The site on this target, a histidine phosphatase family protein from Hoyosellaceae, poses a mixed chemical problem: its helices and loops set small nonpolar patches among histidines and arginines. A binder must cover those patches while leaving the polar groups with water or a partner.

Target sequence: MTRTRLLLVRHAESESNVLRKLDTRPPGATLTDNGIAQARRLAQGLALTEDDIILSSIATRAQQTAMPLFAALGREPRAVEGIHEIQAGDLENRDDHEAHRIYATTYSKWLHGDDMPRIPGGENGYDLMERYLPVIDTVHADYLDAARRIIIVSHGAAIRAIAARLTGADPVFALRNRLENTGGVELLATGRGSWELARWGTLIEALGADATSIGDAMG

Starting minibinder, 66 residues: MKKYTDEEIENMTAEQLFHIVLMAVLKGEAPEDLEREFIIKFMFNPDLTEEEYLRILRRILRKLSE

Structure prediction before any mutation:
């Protein structure tokens, strides 16, 4: 029996990525022209079939990234709550070094197993897990025998934390290996609520020498 | 924090170096200037070559080991 595959895909390039802003509160920024092109290439590269299940977060950039995927299968868009980016609270829309330091060090503690530290005015690791994991559990349970691949268009930092939690990936690996726009992780179901890491990083063929993804804390 | 010799540092992998420096930062054991450098160079900067990555991490860990 084919095991369920879960693809957690980072949205394509947004205007906030280019500005290196901590843009976390939905709806957020829109895709750049490069981001729109990335989303189209994602749809082509995933080799979509009628067995694929596609969800996006409610953020505008995630919905825009998922649109070519829904269109390729002739489906209505499906955006769901709970899988949006880690909420930056008081750091929202900042681009300065101090904001990024607080974000990065807080996030790093969660990956190392200490979920208690809170981004000021924002989330902690428990908040993320409480909203995100039930979405994965629900969509898995809804398609146990019907779907071969579940594709979730979500956000880089949230994806890395969720993937590490679901698979037990080494926290140093997860922290060092930021996701490019339209990159992500692939997980294989190993039982109820249990997942094995299959891929991390590139989900489709290389974009070529001129492919761009802005490195930032959100990846 | 554990101190390392220059020989030990030269023989570490990038992953080992990153882990040791990161843990010092998270525990508050790194001086502010080294913490800032680590965060800027390894959490924000996308374009470090492998050579630059190793050189910078080794320098930071040597300073932490002084």
């Amino acid at each position: 029996m084919t095991r369920t595959r879960l693809l957690l895909v980072r949205h394509a390039e947004s205007e906030s990525n280019v500005l290196r802003k901590l843009d976390t509160r939905p709806p957020g920024a829109t895709l750049t022209d490069n981001g729109i092109a990335q989303a189209r290439r994602l749809a082509q590269g995933l080799a979509l079939t009628e067995d694929d299940i596609i969800l996006s977060s409610i953020a505008t950039r995630a919905q825009q990234t998922a649109m070519p995927l829904f269109a390729a299968l002739g489906r209505e868009p499906r955006a769901v709550e709970g899988i949006h980016e880690i909420q930056a609270g008081d750091l929202e829309n900042r681009d300065d070094h101090e904001a990024h330091r607080i974000y990065a060090t807080t996030y790093s503690k969660w990956l190392h197993g200490d979920d208690m530290p809170r981004i000021p005015g924002g989330e902690n690791g428990y908040d993320l897990m409480e909203r995100y994991l039930p979405v994965i559990d629900t969509v898995h349970a809804d398609y146990l025998d019907a779907a071969r691949r579940i594709i979730i268009v979500s956000h880089g930092a949230a994806i890395r934390a969720i993937a590490a939690r679901l698979t037990g990936a080494d926290p140093v690996f997860a922290l060092r290996n930021r996701l490019e726009n339209t990159g992500g992780v692939e997980l294989l179901a190993t039982g109820r609520g249990s997942w094995e890491l299959a891929r991390w990083g590139t989900l489709i063929e290389a974009l070529g020498a001129d492919a761009t993804s802005i490195g930032d804390a959100m990846g | 924090m554990k101190k390392y010799t220059d020989e030990e540092i030269e023989n570490m992998t990038a992953e080992q170096l990153f882990h040791i420096v990161l843990m010092a930062v998270l525990k508050g054991e790194a001086p502010e200037d080294l913490e800032r450098e680590f965060i800027i160079k390894f959490m924000f900067n996308p374009d470090l070559t492998e050579e630059e990555y190793l050189r910078i991490l080794r320098r930071i860990l040597r300073k932490l080991s002084e």

All structures and effects on binding are computed estimates rather than measurements. Each round mutates the best design so far, called the reference.

## Round 1: A14Q

Binder A14, in helix 2, only grazes target R176. The A14Q variant is predicted to bind more weakly than the reference. It has no reliable pose, so contacts cannot explain the loss, and A14 stays.

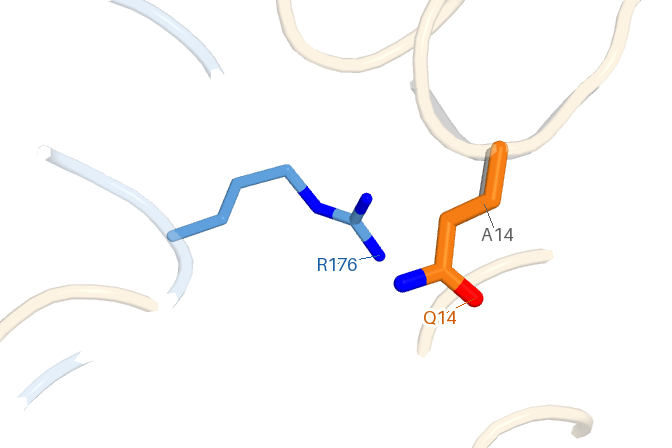
A14Q laid onto the earlier design's pose, with the old side chain gray, the new one orange and target R176 blue. These views use one predicted model apiece and draw its polar contacts as dashes; the discussion ignores those that don't recur across predictions.

## Round 2: H19M

Binder H19, in helix 2, rests against target V172. For H19M, the predicted outcome is a large loss of affinity. The variant cannot be placed with confidence, and histidine is retained. Its ring shape or polarity may matter.

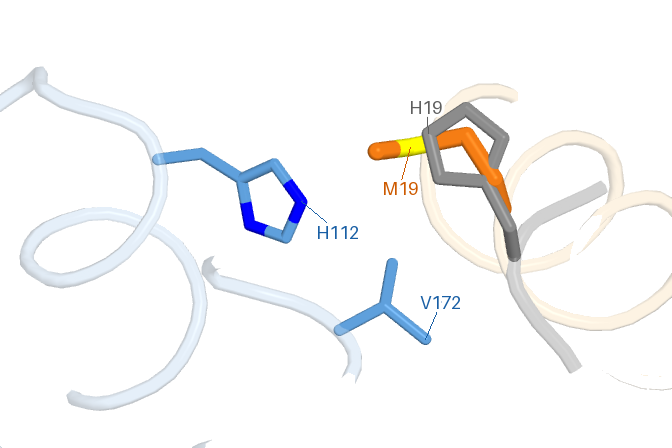
H19M with target H112 and V172.

## Round 3: M43F

In helix 3, binder M43 contacts target A104 and makes a backbone hydrogen bond to R178. Introducing M43F greatly raises predicted affinity, and the variant becomes the reference. F43 keeps the A104 contact and hydrogen-bonds to target A217, backbone to backbone. Binder L22 also reaches target S108, and binder N45 bonds to target R20. The rigid ring probably seats the binder better than flexible methionine.

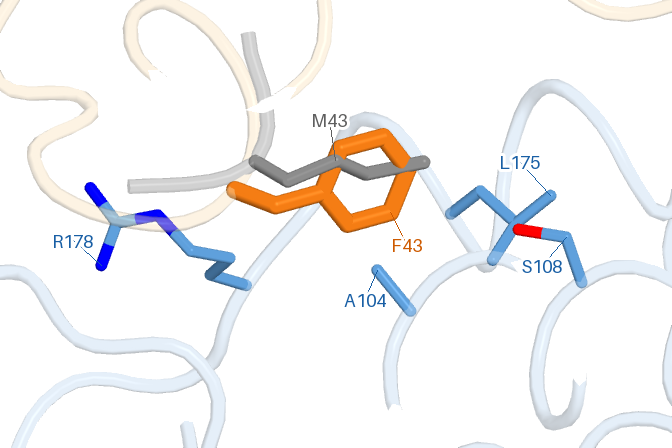
M43F with target A104, S108, L175 and R178.

## Round 4: L26F

Binder L26, in helix 2, lies against target T105, S108 and K109. The L26F variant is predicted to perform far worse than the reference and is dropped. No dependable pose emerges; the ring may be too bulky for this helical surface.

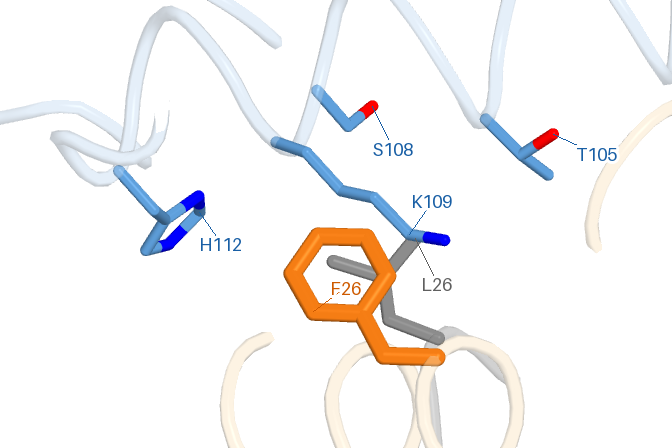
L26F with target T105, S108, K109 and H112.

## Round 5: E15D

Binder E15, in helix 2, forms a salt bridge with target R176. E15D is computed to be roughly affinity-neutral, so E15 remains. D15 keeps the bridge and touches target V172, while binder N45 contacts target R20 and binder E50 pairs with R176. Either acid apparently serves, and the added contacts bring no clear benefit.

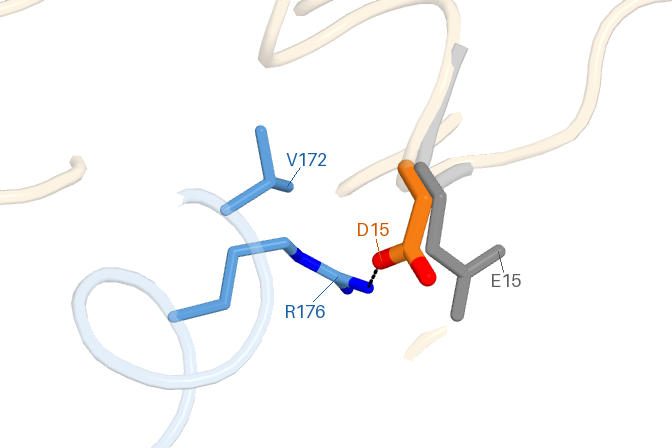
E15D with target V172 and R176.

## Round 6: F18D

Binder F18, in helix 2, covers target V172, L175 and R176. The modelled outcome of F18D is a large loss of binding, and F18 is kept. The pose is uncertain, but a small charged group presumably cannot replace the ring's nonpolar surface, even beside an arginine.

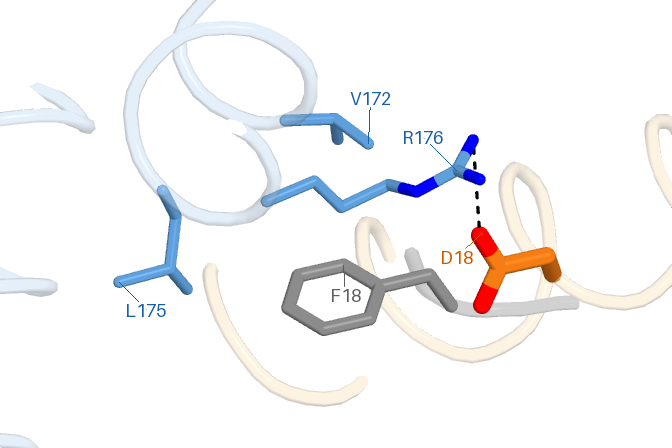
F18D with target V172, L175 and R176.

## Round 7: E15K

This mutation reverses the charge of binder E15, the partner of target R176. The E15K variant is expected to bind far more weakly than the reference and is set aside. It lacks a reliable pose. Repulsion from R176 is a plausible cause, consistent with the tolerance of aspartate.

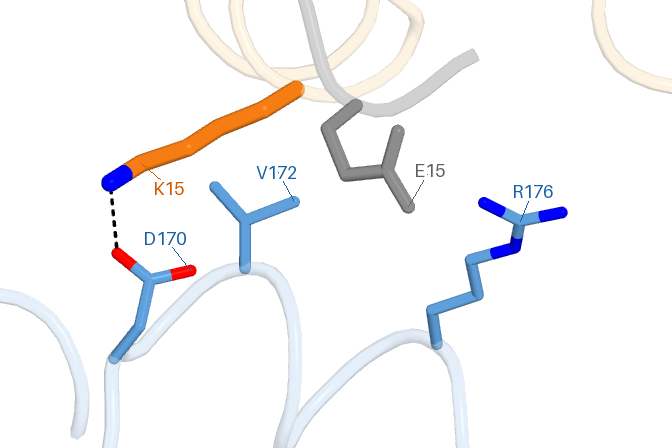
E15K with target D170, V172 and R176.

## Round 8: Y53Q

In helix 4, binder Y53 leans on target R176 and hydrogen-bonds to it. For Y53Q, the prediction is a gain of affinity, and the mutation is carried forward. Q53 keeps the hydrogen bond, and binder E50 gains a salt bridge with R176. The slimmer amide may accommodate the arginine better; the bridge alone is a doubtful explanation, since it also appears with E15D.

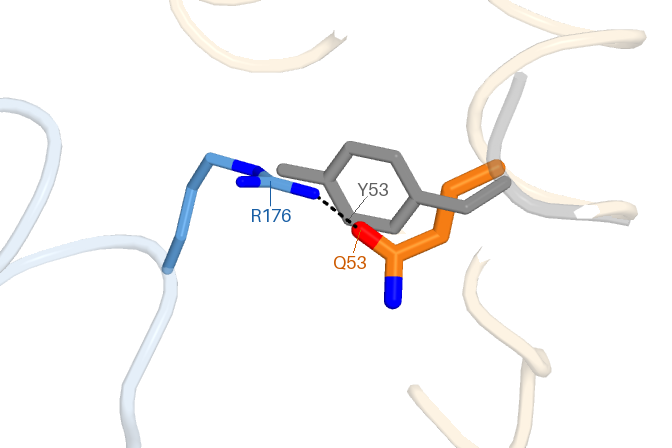
Y53Q with target R176.

## Round 9: A14D

Binder A14 still makes only marginal contact with target R176. Introducing A14D lowers predicted affinity, leaving the reference unchanged. D14 forms a salt bridge with R176 while binder E50 loses its own, suggesting that the acids compete for one partner.

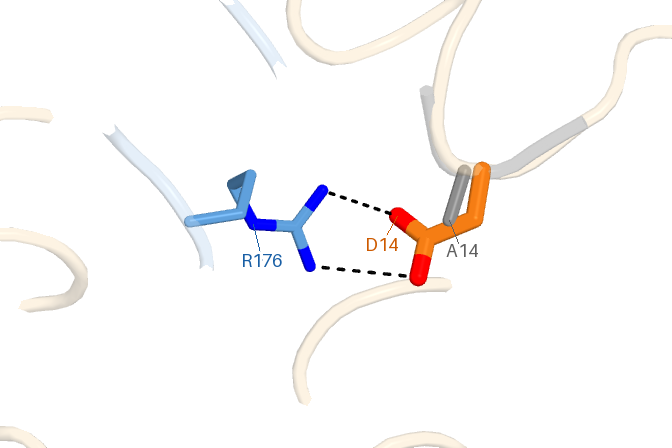
A14D with target R176.

## Round 10: L22H

Binder L22, in helix 2, sits against target S108. In the prediction, the L22H variant performs far worse than the reference, so leucine stays. No bound arrangement is trustworthy; a polar ring may fit poorly where an aliphatic side chain packs.

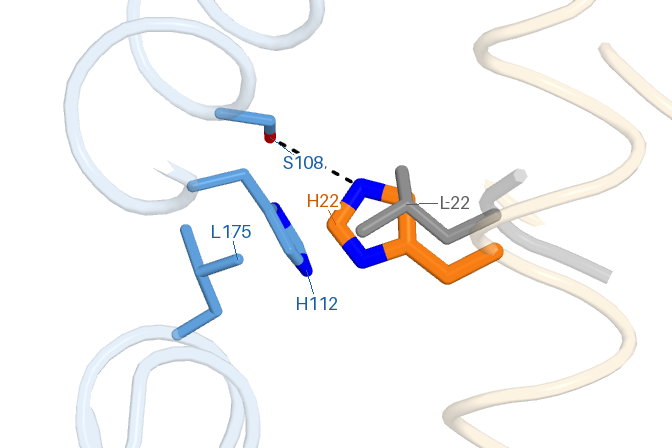
L22H with target S108, H112 and L175.

## Round 11: A14Q

Binder A14, at the fringe of target R176, now becomes glutamine in the M43F/Y53Q background. A14Q is computed to be affinity-reducing and is not adopted. Q14 nevertheless touches and hydrogen-bonds to R176, and binder E35 gains packing against target R101. These contacts do not explain the loss, though both replacements suggest that a small nonpolar residue suits position 14.

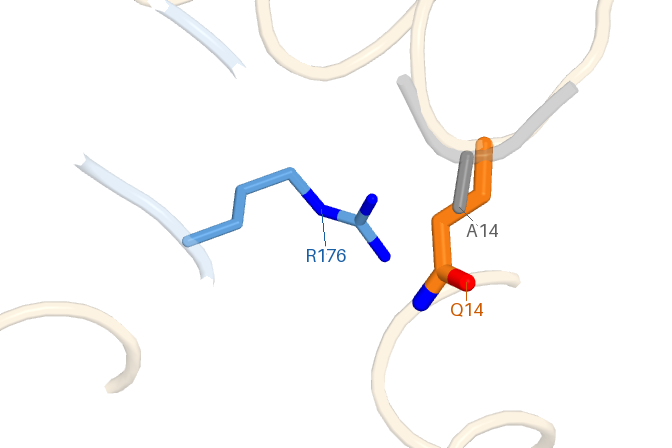
A14Q with target R176.

## Round 12: I40Q

Binder I40, in helix 3, contacts target H97. The predicted outcome of I40Q is a gain in binding, making this variant the reference. Q40 hydrogen-bonds to target H100, which binder I39 now touches. Binder E35 trades its salt bridge with target R101 for packing there and a hydrogen bond to H97. Binder F44 loses contact with H97, and binder N45 loses its bond to target R20. An amide plausibly suits these histidines better than a hydrocarbon does.

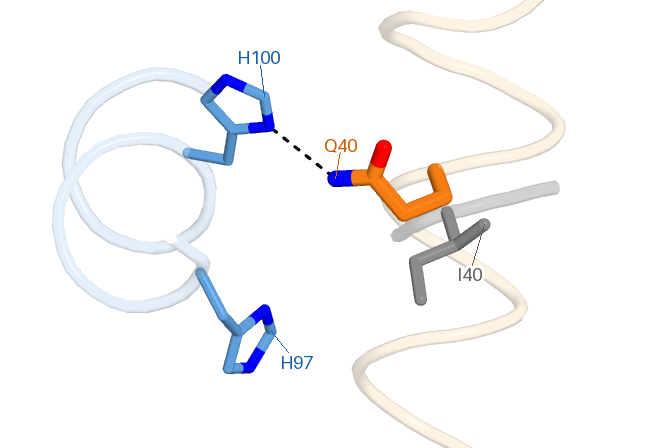
I40Q with target H97 and H100.

## Round 13: F18I

Binder F18 spans target V172, L175 and R176. The F18I variant is predicted to bind far more weakly than the reference and is discarded. I18 reaches V172 and R176 but misses L175. Binder F42 gains a backbone hydrogen bond to target R178, while binder E35 and P46 lose contacts with target H97 and R20, respectively. Nonpolar character seems insufficient without the ring's reach.

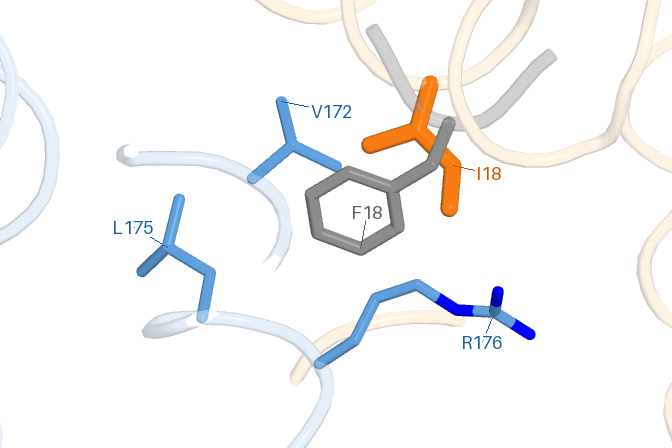
F18I with target V172, L175 and R176.

## Round 14: Q40H

Binder Q40 hydrogen-bonds to target H100. For Q40H, the predicted result is a loss of affinity, so glutamine remains. H40 makes no persistent target contact, suggesting that glutamine's length and bonding geometry matter more than polarity alone.

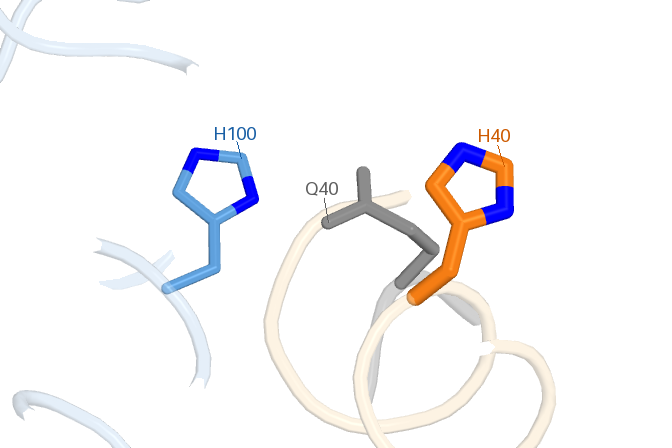
Q40H with target H100.

## Round 15: F18N

Here a small neutral amide replaces the binder ring that lies across target V172, L175 and R176. Introducing F18N sharply lowers predicted affinity, and F18 stays. The variant has no convincing pose. As with aspartate and isoleucine, reduced coverage of this patch is the likely cause.

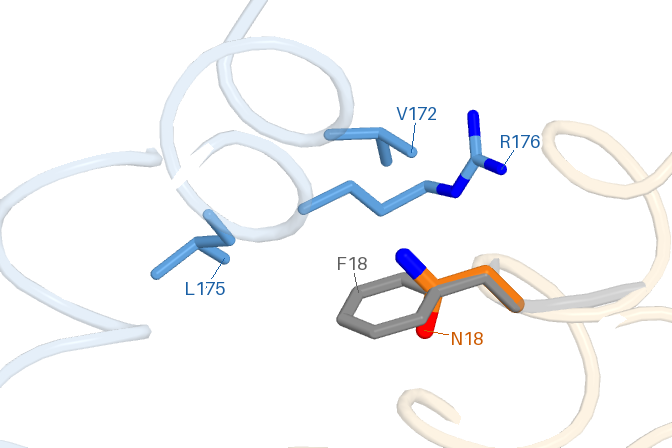
F18N laid onto the earlier design's pose, with target V172, L175 and R176.

## Round 16: F43Y

Binder F43 now contacts target A104 and L175, with backbone hydrogen bonds to R178 and A217. The F43Y variant is predicted to perform far worse than the reference and is not kept. Y43 still meets A104 and hydrogen-bonds to target S108, but loses L175 and both backbone bonds. Binder E35, F44 and P46 also lose contacts. Accommodating the hydroxyl probably displaces the ring and neighboring backbone.

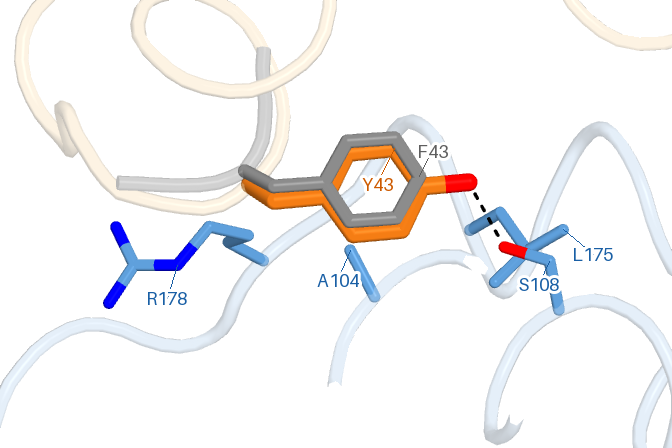
F43Y with target A104, S108, L175 and R178.

## Round 17: H19W

Binder H19 contacts target V172. H19W is modelled as affinity-reducing, so the reference stands. W19 keeps that contact and binder F42 gains a backbone bond to target R178, but binder M23 and L26 lose target H112 and S108, respectively. The larger ring may shift helix 2. Together with H19M, this suggests a preference for a compact ring.

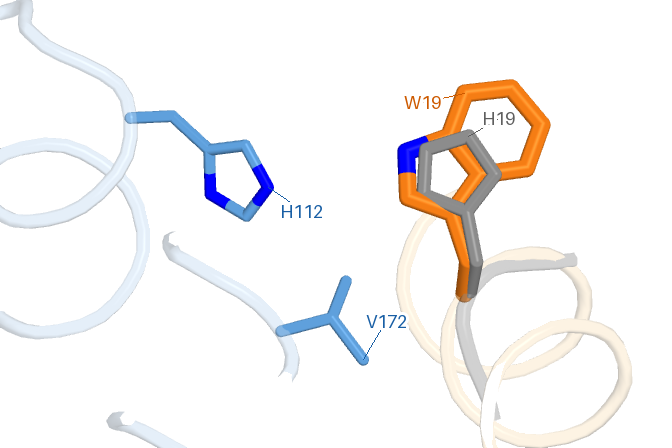
H19W with target H112 and V172.

## The resulting design

The best design is M43F/Y53Q/I40Q. It is predicted to bind far better than the start, and its interface is modelled with confidence.

Final sequence: MKKYTDEEIENMTAEQLFHIVLMAVLKGEAPEDLEREFIQKFFFNPDLTEEEQLRILRRILRKLSE

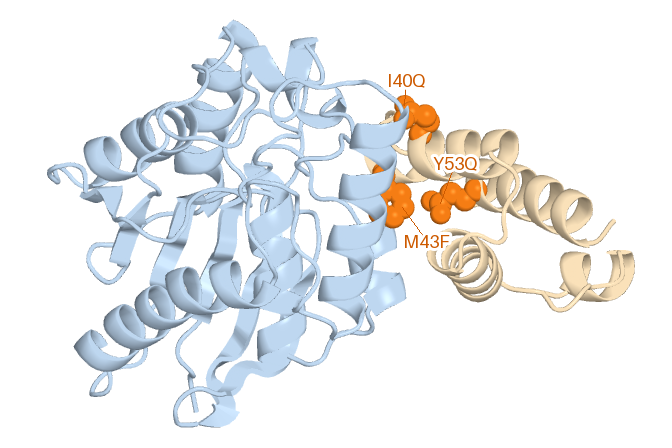
The final complex, with the target pale blue, the binder pale orange and the side chains of M43F/Y53Q/I40Q as orange spheres.

The predictions favor a closely fitted nonpolar core on binder helices 2 and 3. Phenylalanine at 18 covers target V172, L175 and R176, while phenylalanine at 43 meets target A104 and L175 with its backbone bonds intact. Leucines at 22 and 26 suit the surface around target S108, and histidine at 19 suits target V172.

Around that core, the predictions favor specific polar partners: glutamine at 40 for target H100, and glutamine at 53, alongside binder E50, for target R176. Position 15 does better with an acid than with lysine, although in the final model E15 touches target V172, lies near the like-charged D170 and no longer bridges to R176. Alanine is the best residue tried at 14.

The changes to avoid, by these predictions, are smaller side chains at 18, methionine or tryptophan at 19, histidine at 22 or 40, an aromatic ring at 26, a ring hydroxyl at 43 and positive charge at 15. An added hydrogen bond or salt bridge does not by itself improve predicted binding, particularly when existing contacts are lost in exchange.